User: A phenylalanine sits among leucines and isoleucines on a helix of this target, a CatB-related O-acetyltransferase.

Target: MIISAIKSIFFTLYKTFILSIFNLRHNTKIKSKYASTKAKYGIGVLIDQNTHILDNVIIGNYSYVNFESWLENCTLGNYCSISDHVMICPSEHRINKILSHPIFGEKKTERVIIGNDVLISHNATILEGVHIGDGAVIGAGAVVTRDVRPYTIVGGVPARYIKNRFYDDKKINLIKKYDIYHLDKKAIINLESEGKI

Starting minibinder: MEKLVKFMAKVLEKEVKKRYKYLKSYKLENDDEIIYIIEWEQPDPDSSDPNDRIKKRLEYIYNKKTGELDKDIIQIN

This is the structural model for those sequences.
């Protein structure tokens, strides 16, 4: 008990130190001691407290993941907003054996691919192999079992289409015209202030 | 614990001096906390213009009562 508590304190100090060096070197804001430094993080990525990021995760520029989420085996594009208590690509049991118990091993998951400017709301779960298109919105508490088309809003358990994000293609065309997802923040702010977007 | 945190702060200061334009370091202390502060200037990561520069501050916050260490990096200009 006391030895375990001492080890936990030293682990926390060590992780905080290593994360400080990592953030300084990579222009990131990783607050979670459970975020792997072997994962790939773009410029300006924020990982909030207690969020798990496993080694096989890729997160694009200016995306953030809020607190107490779990990201595994996924690629996330630029400018994404991942809320708290989100689960991406959780491990699964085999169900094709006589028992689903892990005595017969676990199922190898297929990677989740998430585009740019995707919003994943609180408590959503994204199952293995799902592709989520650019600009999609995943409603709070949704369980996504199928691919999501770009610029659509889905929700529920299992998640289903609710509506298009935009009433016409004007904003989608502007995103393409200016290659918005690959601009830095100041460039986007300038386009907006000039009335171009 | 305080000696280890002080050493960690010195290593962070060395990393700043190696990579960026170092400005200053100092310590703030009250009954509850010791805060090691390192300030530097770097290119703005939110801009592709190499002439856009920002000042940053790392705050390395040690709670003397709980033994907890926290960190924050903020923009100060």
């Amino acid at each position: 008990m006391i030895i375990s508590a001492i080890k936990s304190i030293f682990f926390t100090l060590y992780k905080t130190f290593i994360l400080s060096i990592f953030n300084l070197r990579h222009n990131t804001k990783i607050k979670s001691k459970y975020a792997s430094t072997k994962a790939k993080y773009g410029i300006g990525v924020l990982i909030d407290q207690n969020t798990h990021i496993l080694d096989n995760v890729i997160i694009g520029n200016y995306s953030y993941v809020n607190f107490e989420s779990w990201l595994e085996n996924c690629t996330l594009g630029n400018y994404c907003s991942i809320s708290d208590h989100v689960m991406i690509c959780p491990s699964e049991h085999r169900i094709n054996k006589i028992l689903s118990h892990p005595i017969f091993g676990e199922k190898k998951t297929e990677r989740v691919i998430i585009g740019n400017d995707v919003l994943i709301s609180h408590n959503a779960t994204i199952l293995e192999g799902v592709h989520i298109g650019d600009g999609a919105v995943i409603g709070a508490g949704a369980v996504v079992t199928r691919d999501v088309r770009p610029y659509t809003i889905v929700g529920g358990v299992p998640a289903r289409y609710i509506k298009n994000r935009f009433y016409d293609d004007k904003k989608i065309n502007l995103i393409k015209k200016y290659d918005i997802y690959h601009l830095d923040k100041k460039a986007i702010i300038n386009l907006e202030s000039e009335g171009k977007i | 614990m305080e000696k280890l945190v002080k050493f960690m702060a010195k290593v962070l200061e060395k990393e700043v001096k190696k990579r960026y334009k170092y400005l200053k370091s100092y310590k703030l202390e009250n009954d509850d906390e010791i805060i090691y502060i390192i300030e530097w200037e770097q290119p703005d990561p939110d801009s592709s213009d190499p002439n856009d520069r920002i000042k940053k501050r790392l705050e390395y916050i040690y709670n003397k009562k709980t033994g907890e260490l926290d960190k924050d990096i903020i923009q100060i200009n």

How are substitutions judged?

Advisor: Each round is compared with the reference, the best design so far. All structures and outcomes are computed predictions of the interface, not measurements.

User: What happens with proline in place of Asp44 and glutamine in place of Leu69?

Advisor: Loop residue Asp44 forms a salt bridge with target Lys186, while strand residue Leu69 rests against target Leu13 and Thr16. Predicted binding is weaker, with no reliable placement of the binder. Lost charge pairing or lost hydrophobic contact could be responsible.

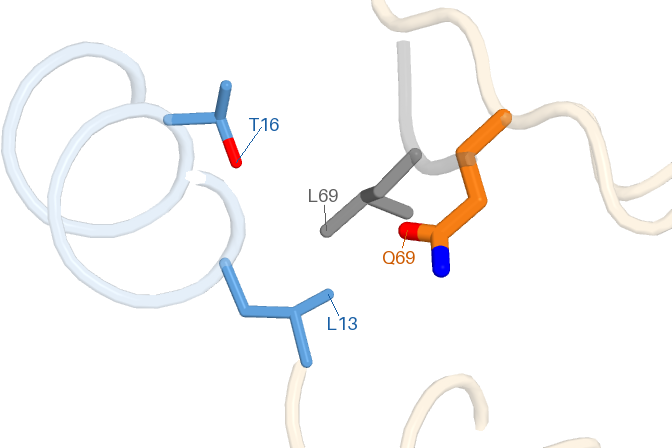
Glutamine (orange) in place of Leu69 (gray), with target Leu13 and Thr16 (blue). These views use one predicted model apiece and draw its polar contacts as dashes; the text counts only contacts that most of the models share.

User: And alanine in place of Arg19, with glycine in place of Ile73?

Advisor: Helix residue Arg19 lies against target Arg25 despite their like charges; strand residue Ile73 grazes target Asn23 and Lys29. The pair comes out behind in the prediction, its docking uncertain. Trimming both side chains may sacrifice packing.

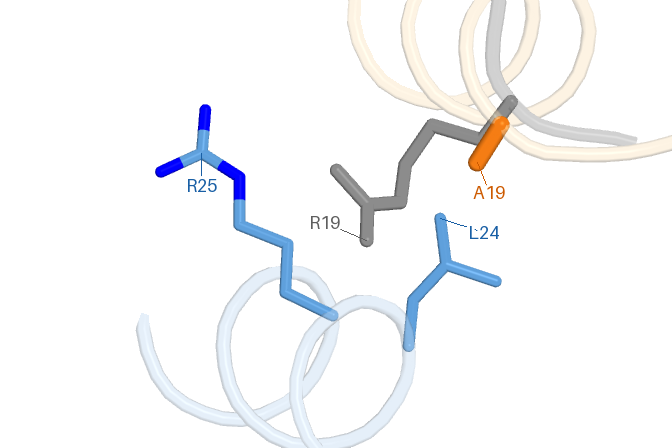
Alanine in place of Arg19, beside target Leu24 and Arg25.

User: What about phenylalanine in place of Tyr60?

Advisor: This strand tyrosine brushes target Thr16, Phe17 and Ser20. The predicted loss is large, and no convincing complex emerges. Such faint contacts don't explain the cost of removing a hydroxyl.

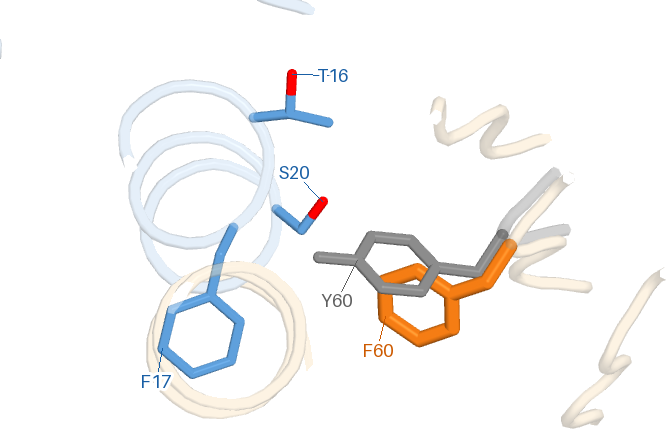
Phenylalanine in place of Tyr60, overlaid on the earlier pose near target Thr16, Phe17 and Ser20.

User: Leucine in place of Tyr20, plus isoleucine in place of Tyr60?

Advisor: Tyr60 has those light contacts, while loop residue Tyr20 leans on target Leu24 and hydrogen-bonds to its backbone. Predicted binding is far weaker, with no dependable pose. Leucine's side chain cannot make that bond, though either substitution could be at fault.

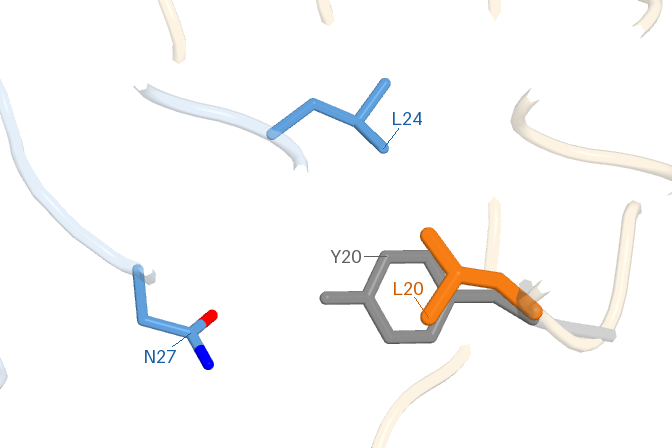
Leucine in place of Tyr20, overlaid on the earlier pose near target Leu24 and Asn27.

User: Alanine in place of Lys3, plus leucine in place of Tyr60?

Advisor: Helix residue Lys3 has no lasting target contact, and Tyr60 only skims the target helix. This is a large predicted gain, and both substitutions enter the reference. Leu60 grazes target Thr16 and Ser20. Binder Leu69 gains a backbone hydrogen bond to target Thr16, and binder Ile73 settles against target Asn23 and Leu24. Leucine's shape may let the sheet sit closer, but alanine also favors helices, so neither gets sole credit.

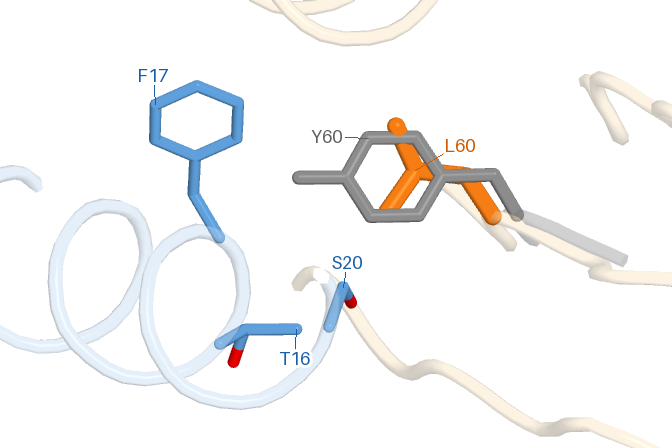
Leucine in place of Tyr60, near target Thr16, Phe17 and Ser20.

User: How about aspartate in place of Arg19 and methionine in place of Leu69?

Advisor: Arg19 touches target Arg25 and here hydrogen-bonds to its backbone; Leu69 covers target Leu13 and Thr16. The pair is predicted to destabilize the complex greatly, leaving its geometry unresolved. Any charge attraction may fail to offset disturbed packing.

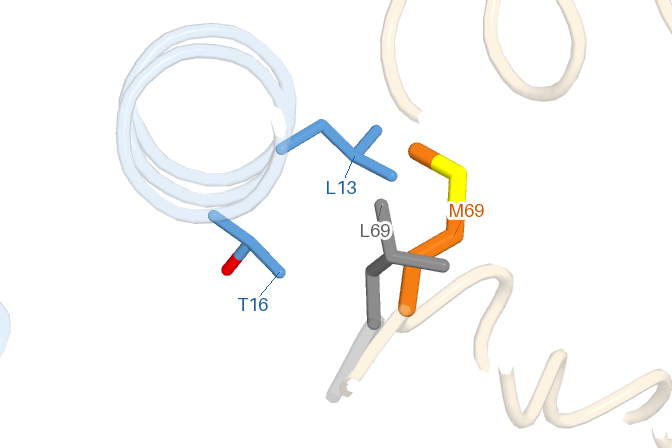
Methionine in place of Leu69, overlaid on the earlier pose near target Leu13 and Thr16.

User: Tyrosine in place of Gln42?

Advisor: This strand glutamine hydrogen-bonds to target Asn27. The substitution is predicted to be very harmful, and the binder finds no clear position. The flexible amide probably suits its polar partner better.

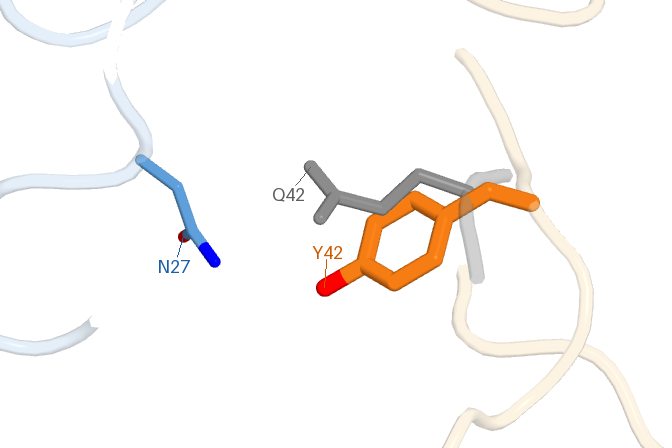
Tyrosine in place of Gln42, beside target Asn27.

User: Serine in place of Lys71?

Advisor: This strand lysine lies across target Thr16, Leu19 and Ser20 and hydrogen-bonds to the backbone of target Ile30. Predicted binding is stronger, so serine joins the reference. It trades those contacts for a hydrogen bond to target Ser20, suggesting that a small polar group fits more comfortably against this helix than a long, charged one.

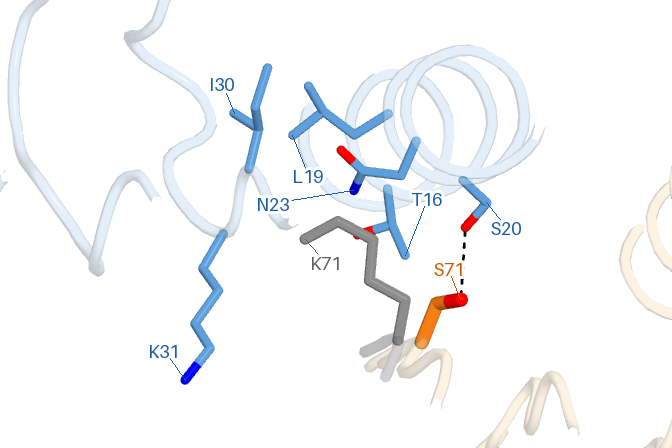
Serine in place of Lys71, with target Thr16, Leu19, Ser20 and Ile30.

User: Phenylalanine in place of Met8?

Advisor: From the binder helix, Met8 meets target Leu13 and Phe17. Predicted binding is essentially unchanged, and the reference stands. The ring keeps both partners and adds target Tyr14, so methionine may already supply enough hydrophobic cover.

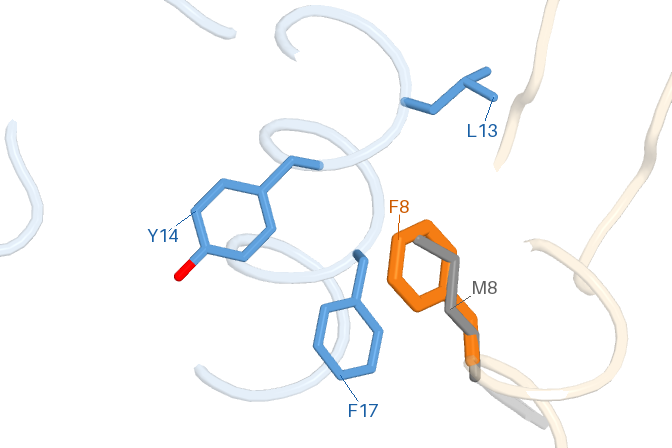
Phenylalanine in place of Met8, with target Leu13, Tyr14 and Phe17.

User: Tyrosine in place of Ser47?

Advisor: This loop serine nestles against target Lys186. The result is a predicted loss. Tyrosine keeps that contact and binder Asp46 gains a salt bridge with target Lys185, while binder Asp72 loses its bridge to target Lys29. The added bulk may shift the binder.

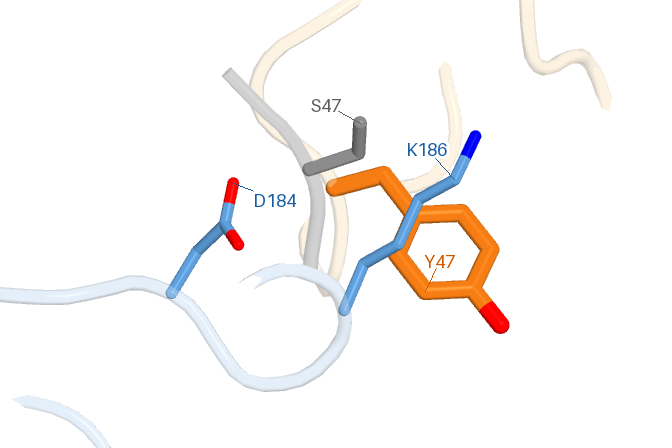
Tyrosine in place of Ser47, near target Asp184 and Lys186.

User: Tyrosine in place of Asp72?

Advisor: This strand aspartate pairs with target Lys29. The substitution is predicted to be harmless, but isn't kept. Tyrosine finds no steady partner, which suggests the salt bridge is dispensable.

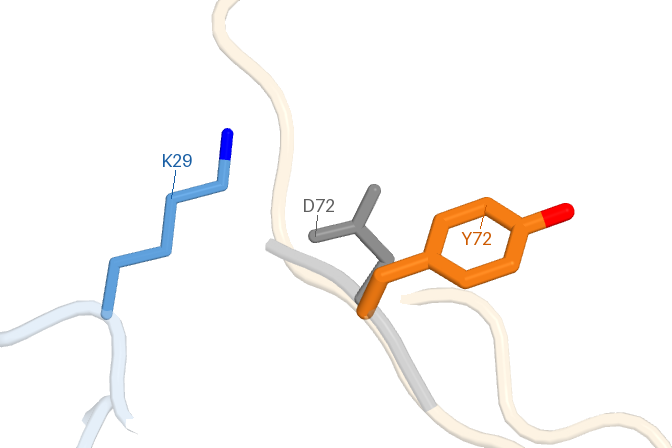
Tyrosine in place of Asp72, near target Lys29.

User: Isoleucine in place of Asp70?

Advisor: Asp70, on the same strand, just reaches target Thr16. The prediction comes out about level, leaving the reference alone. Isoleucine touches just as lightly, probably burying little surface.

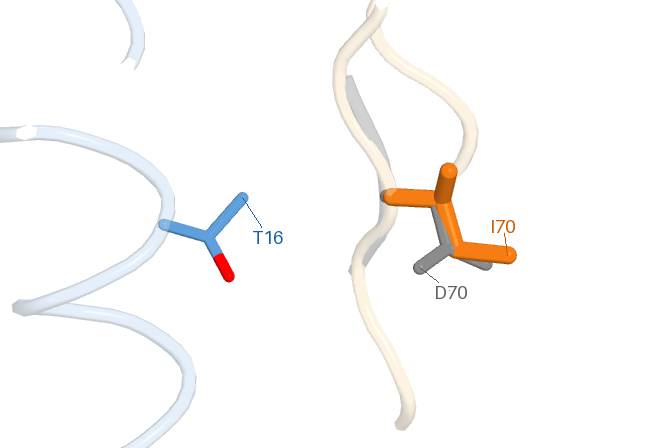
Isoleucine in place of Asp70, near target Thr16.

User: Arginine in place of Lys56?

Advisor: This strand lysine brushes target Asn27. Predicted binding hardly moves, so lysine stays. Arginine hydrogen-bonds to that asparagine, but binder Met8 and Glu15 lose packing against target Leu13 and Leu24 respectively, perhaps cancelling the benefit.

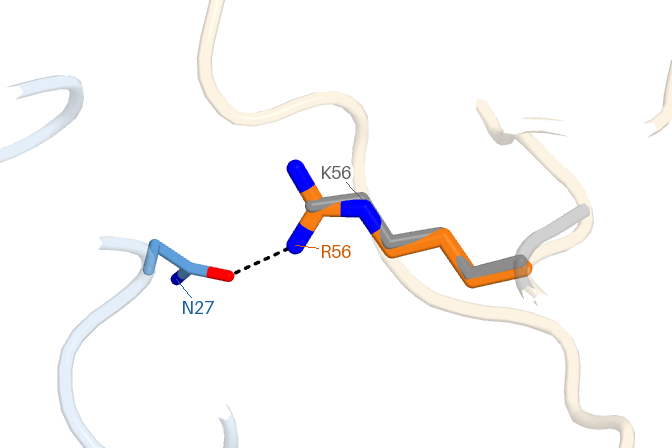
Arginine in place of Lys56, beside target Asn27.

User: Valine in place of Gln42?

Advisor: Gln42 still hydrogen-bonds to target Asn27 in the reference. Valine comes out far behind in the prediction. It makes no lasting contact, and binder Pro45 loses hold of target Asn27 and Tyr62, although new contacts form elsewhere. Glutamine's bond may help position the adjoining loop.

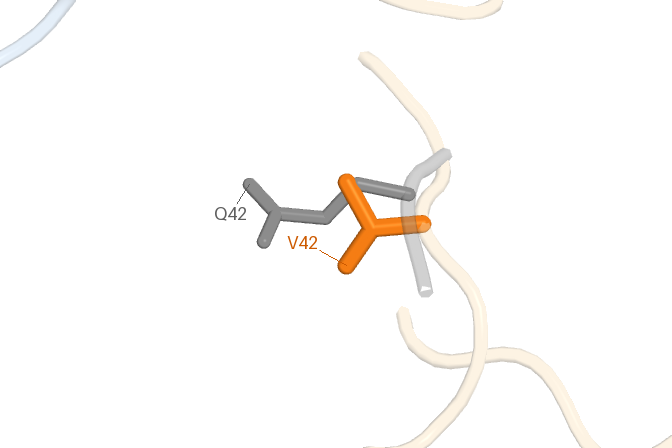
Valine in place of Gln42, with the old binder overlaid on the new pose.

User: Serine in place of Asn30?

Advisor: This strand asparagine has no regular target partner. Predicted binding is much the same, and the reference holds. Serine has no partner either, which likely explains the indifference.

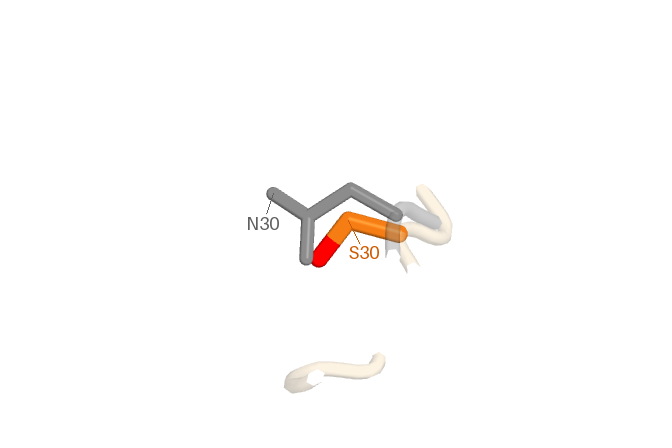
Serine in place of Asn30, with no target residue close enough to show.

User: Glutamine in place of Arg19, with histidine in place of Lys56?

Advisor: Arg19 lies along target Arg25, and Lys56 skims target Asn27. Together the substitutions are predicted to be harmful. Gln19 hydrogen-bonds to the backbone of target Arg25, while His56 has no steady contact. Lost packing may outweigh relief from charge repulsion, but the two substitutions cannot be separated.

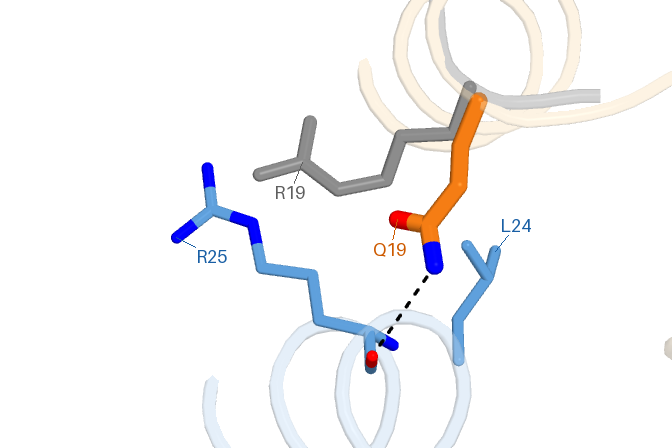
Glutamine in place of Arg19, beside target Leu24 and Arg25.

User: Leucine in place of Val11, with lysine in place of Asp52?

Advisor: Helix residue Val11 touches target Phe17; loop residue Asp52 forms a salt bridge with target Lys186. Predicted binding is weaker. Leucine keeps valine's contact, but Lys52 brings positive charge beside the target lysine, a plausible though unisolated cause.

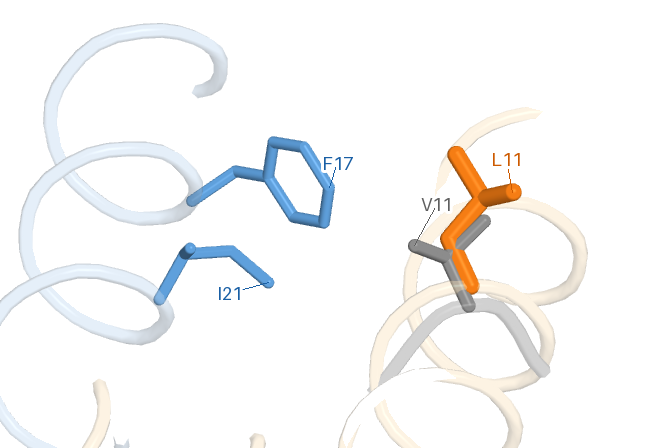
Leucine in place of Val11, near target Phe17 and Ile21.

User: Which design is best overall?

Advisor: The one with alanine in place of Lys3, leucine in place of Tyr60 and serine in place of Lys71. Its interface is confidently modelled, and predicted binding is far stronger than at the start.

Final sequence: MEALVKFMAKVLEKEVKKRYKYLKSYKLENDDEIIYIIEWEQPDPDSSDPNDRIKKRLELIYNKKTGELDSDIIQIN

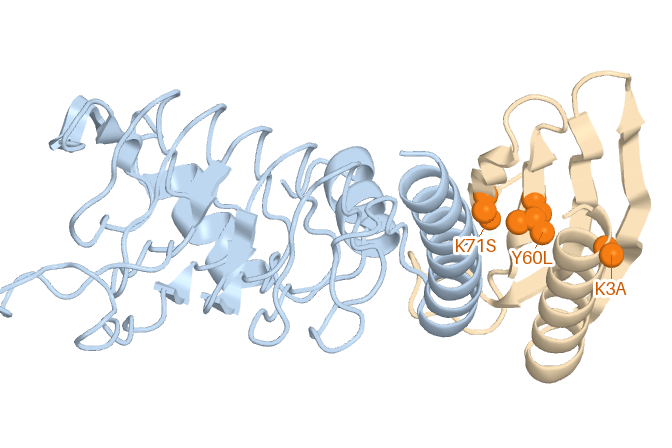
The final complex, with the target pale blue, the binder pale orange and the substituted side chains as orange spheres.

User: What does this target want from a binder?

Advisor: The predictions favor hydrophobic cover for the target helix around Leu13, Phe17, Ile21 and Leu24, supplied by binder Met8, Val11, Leu12, Val16, Tyr20, Leu69 and Ile73. Beside that patch they favor a small polar residue at binder position 71, and leucine at 60, seen only together with alanine at 3.

Polar contacts complete the modelled interface: the amide of binder Gln42 meets target Asn27, binder Glu15 pairs with target Arg25, and an acidic binder loop holding Asp46 and Asp52 meets target Lys185 and Lys186.

In the binder, the predictions argue against tyrosine or valine at 42, phenylalanine at 60 and a bulky ring at 47. Replacing Arg19, Tyr20 or Leu69, or reversing the charge at 52, also looks unfavorable, though that evidence comes only from paired substitutions.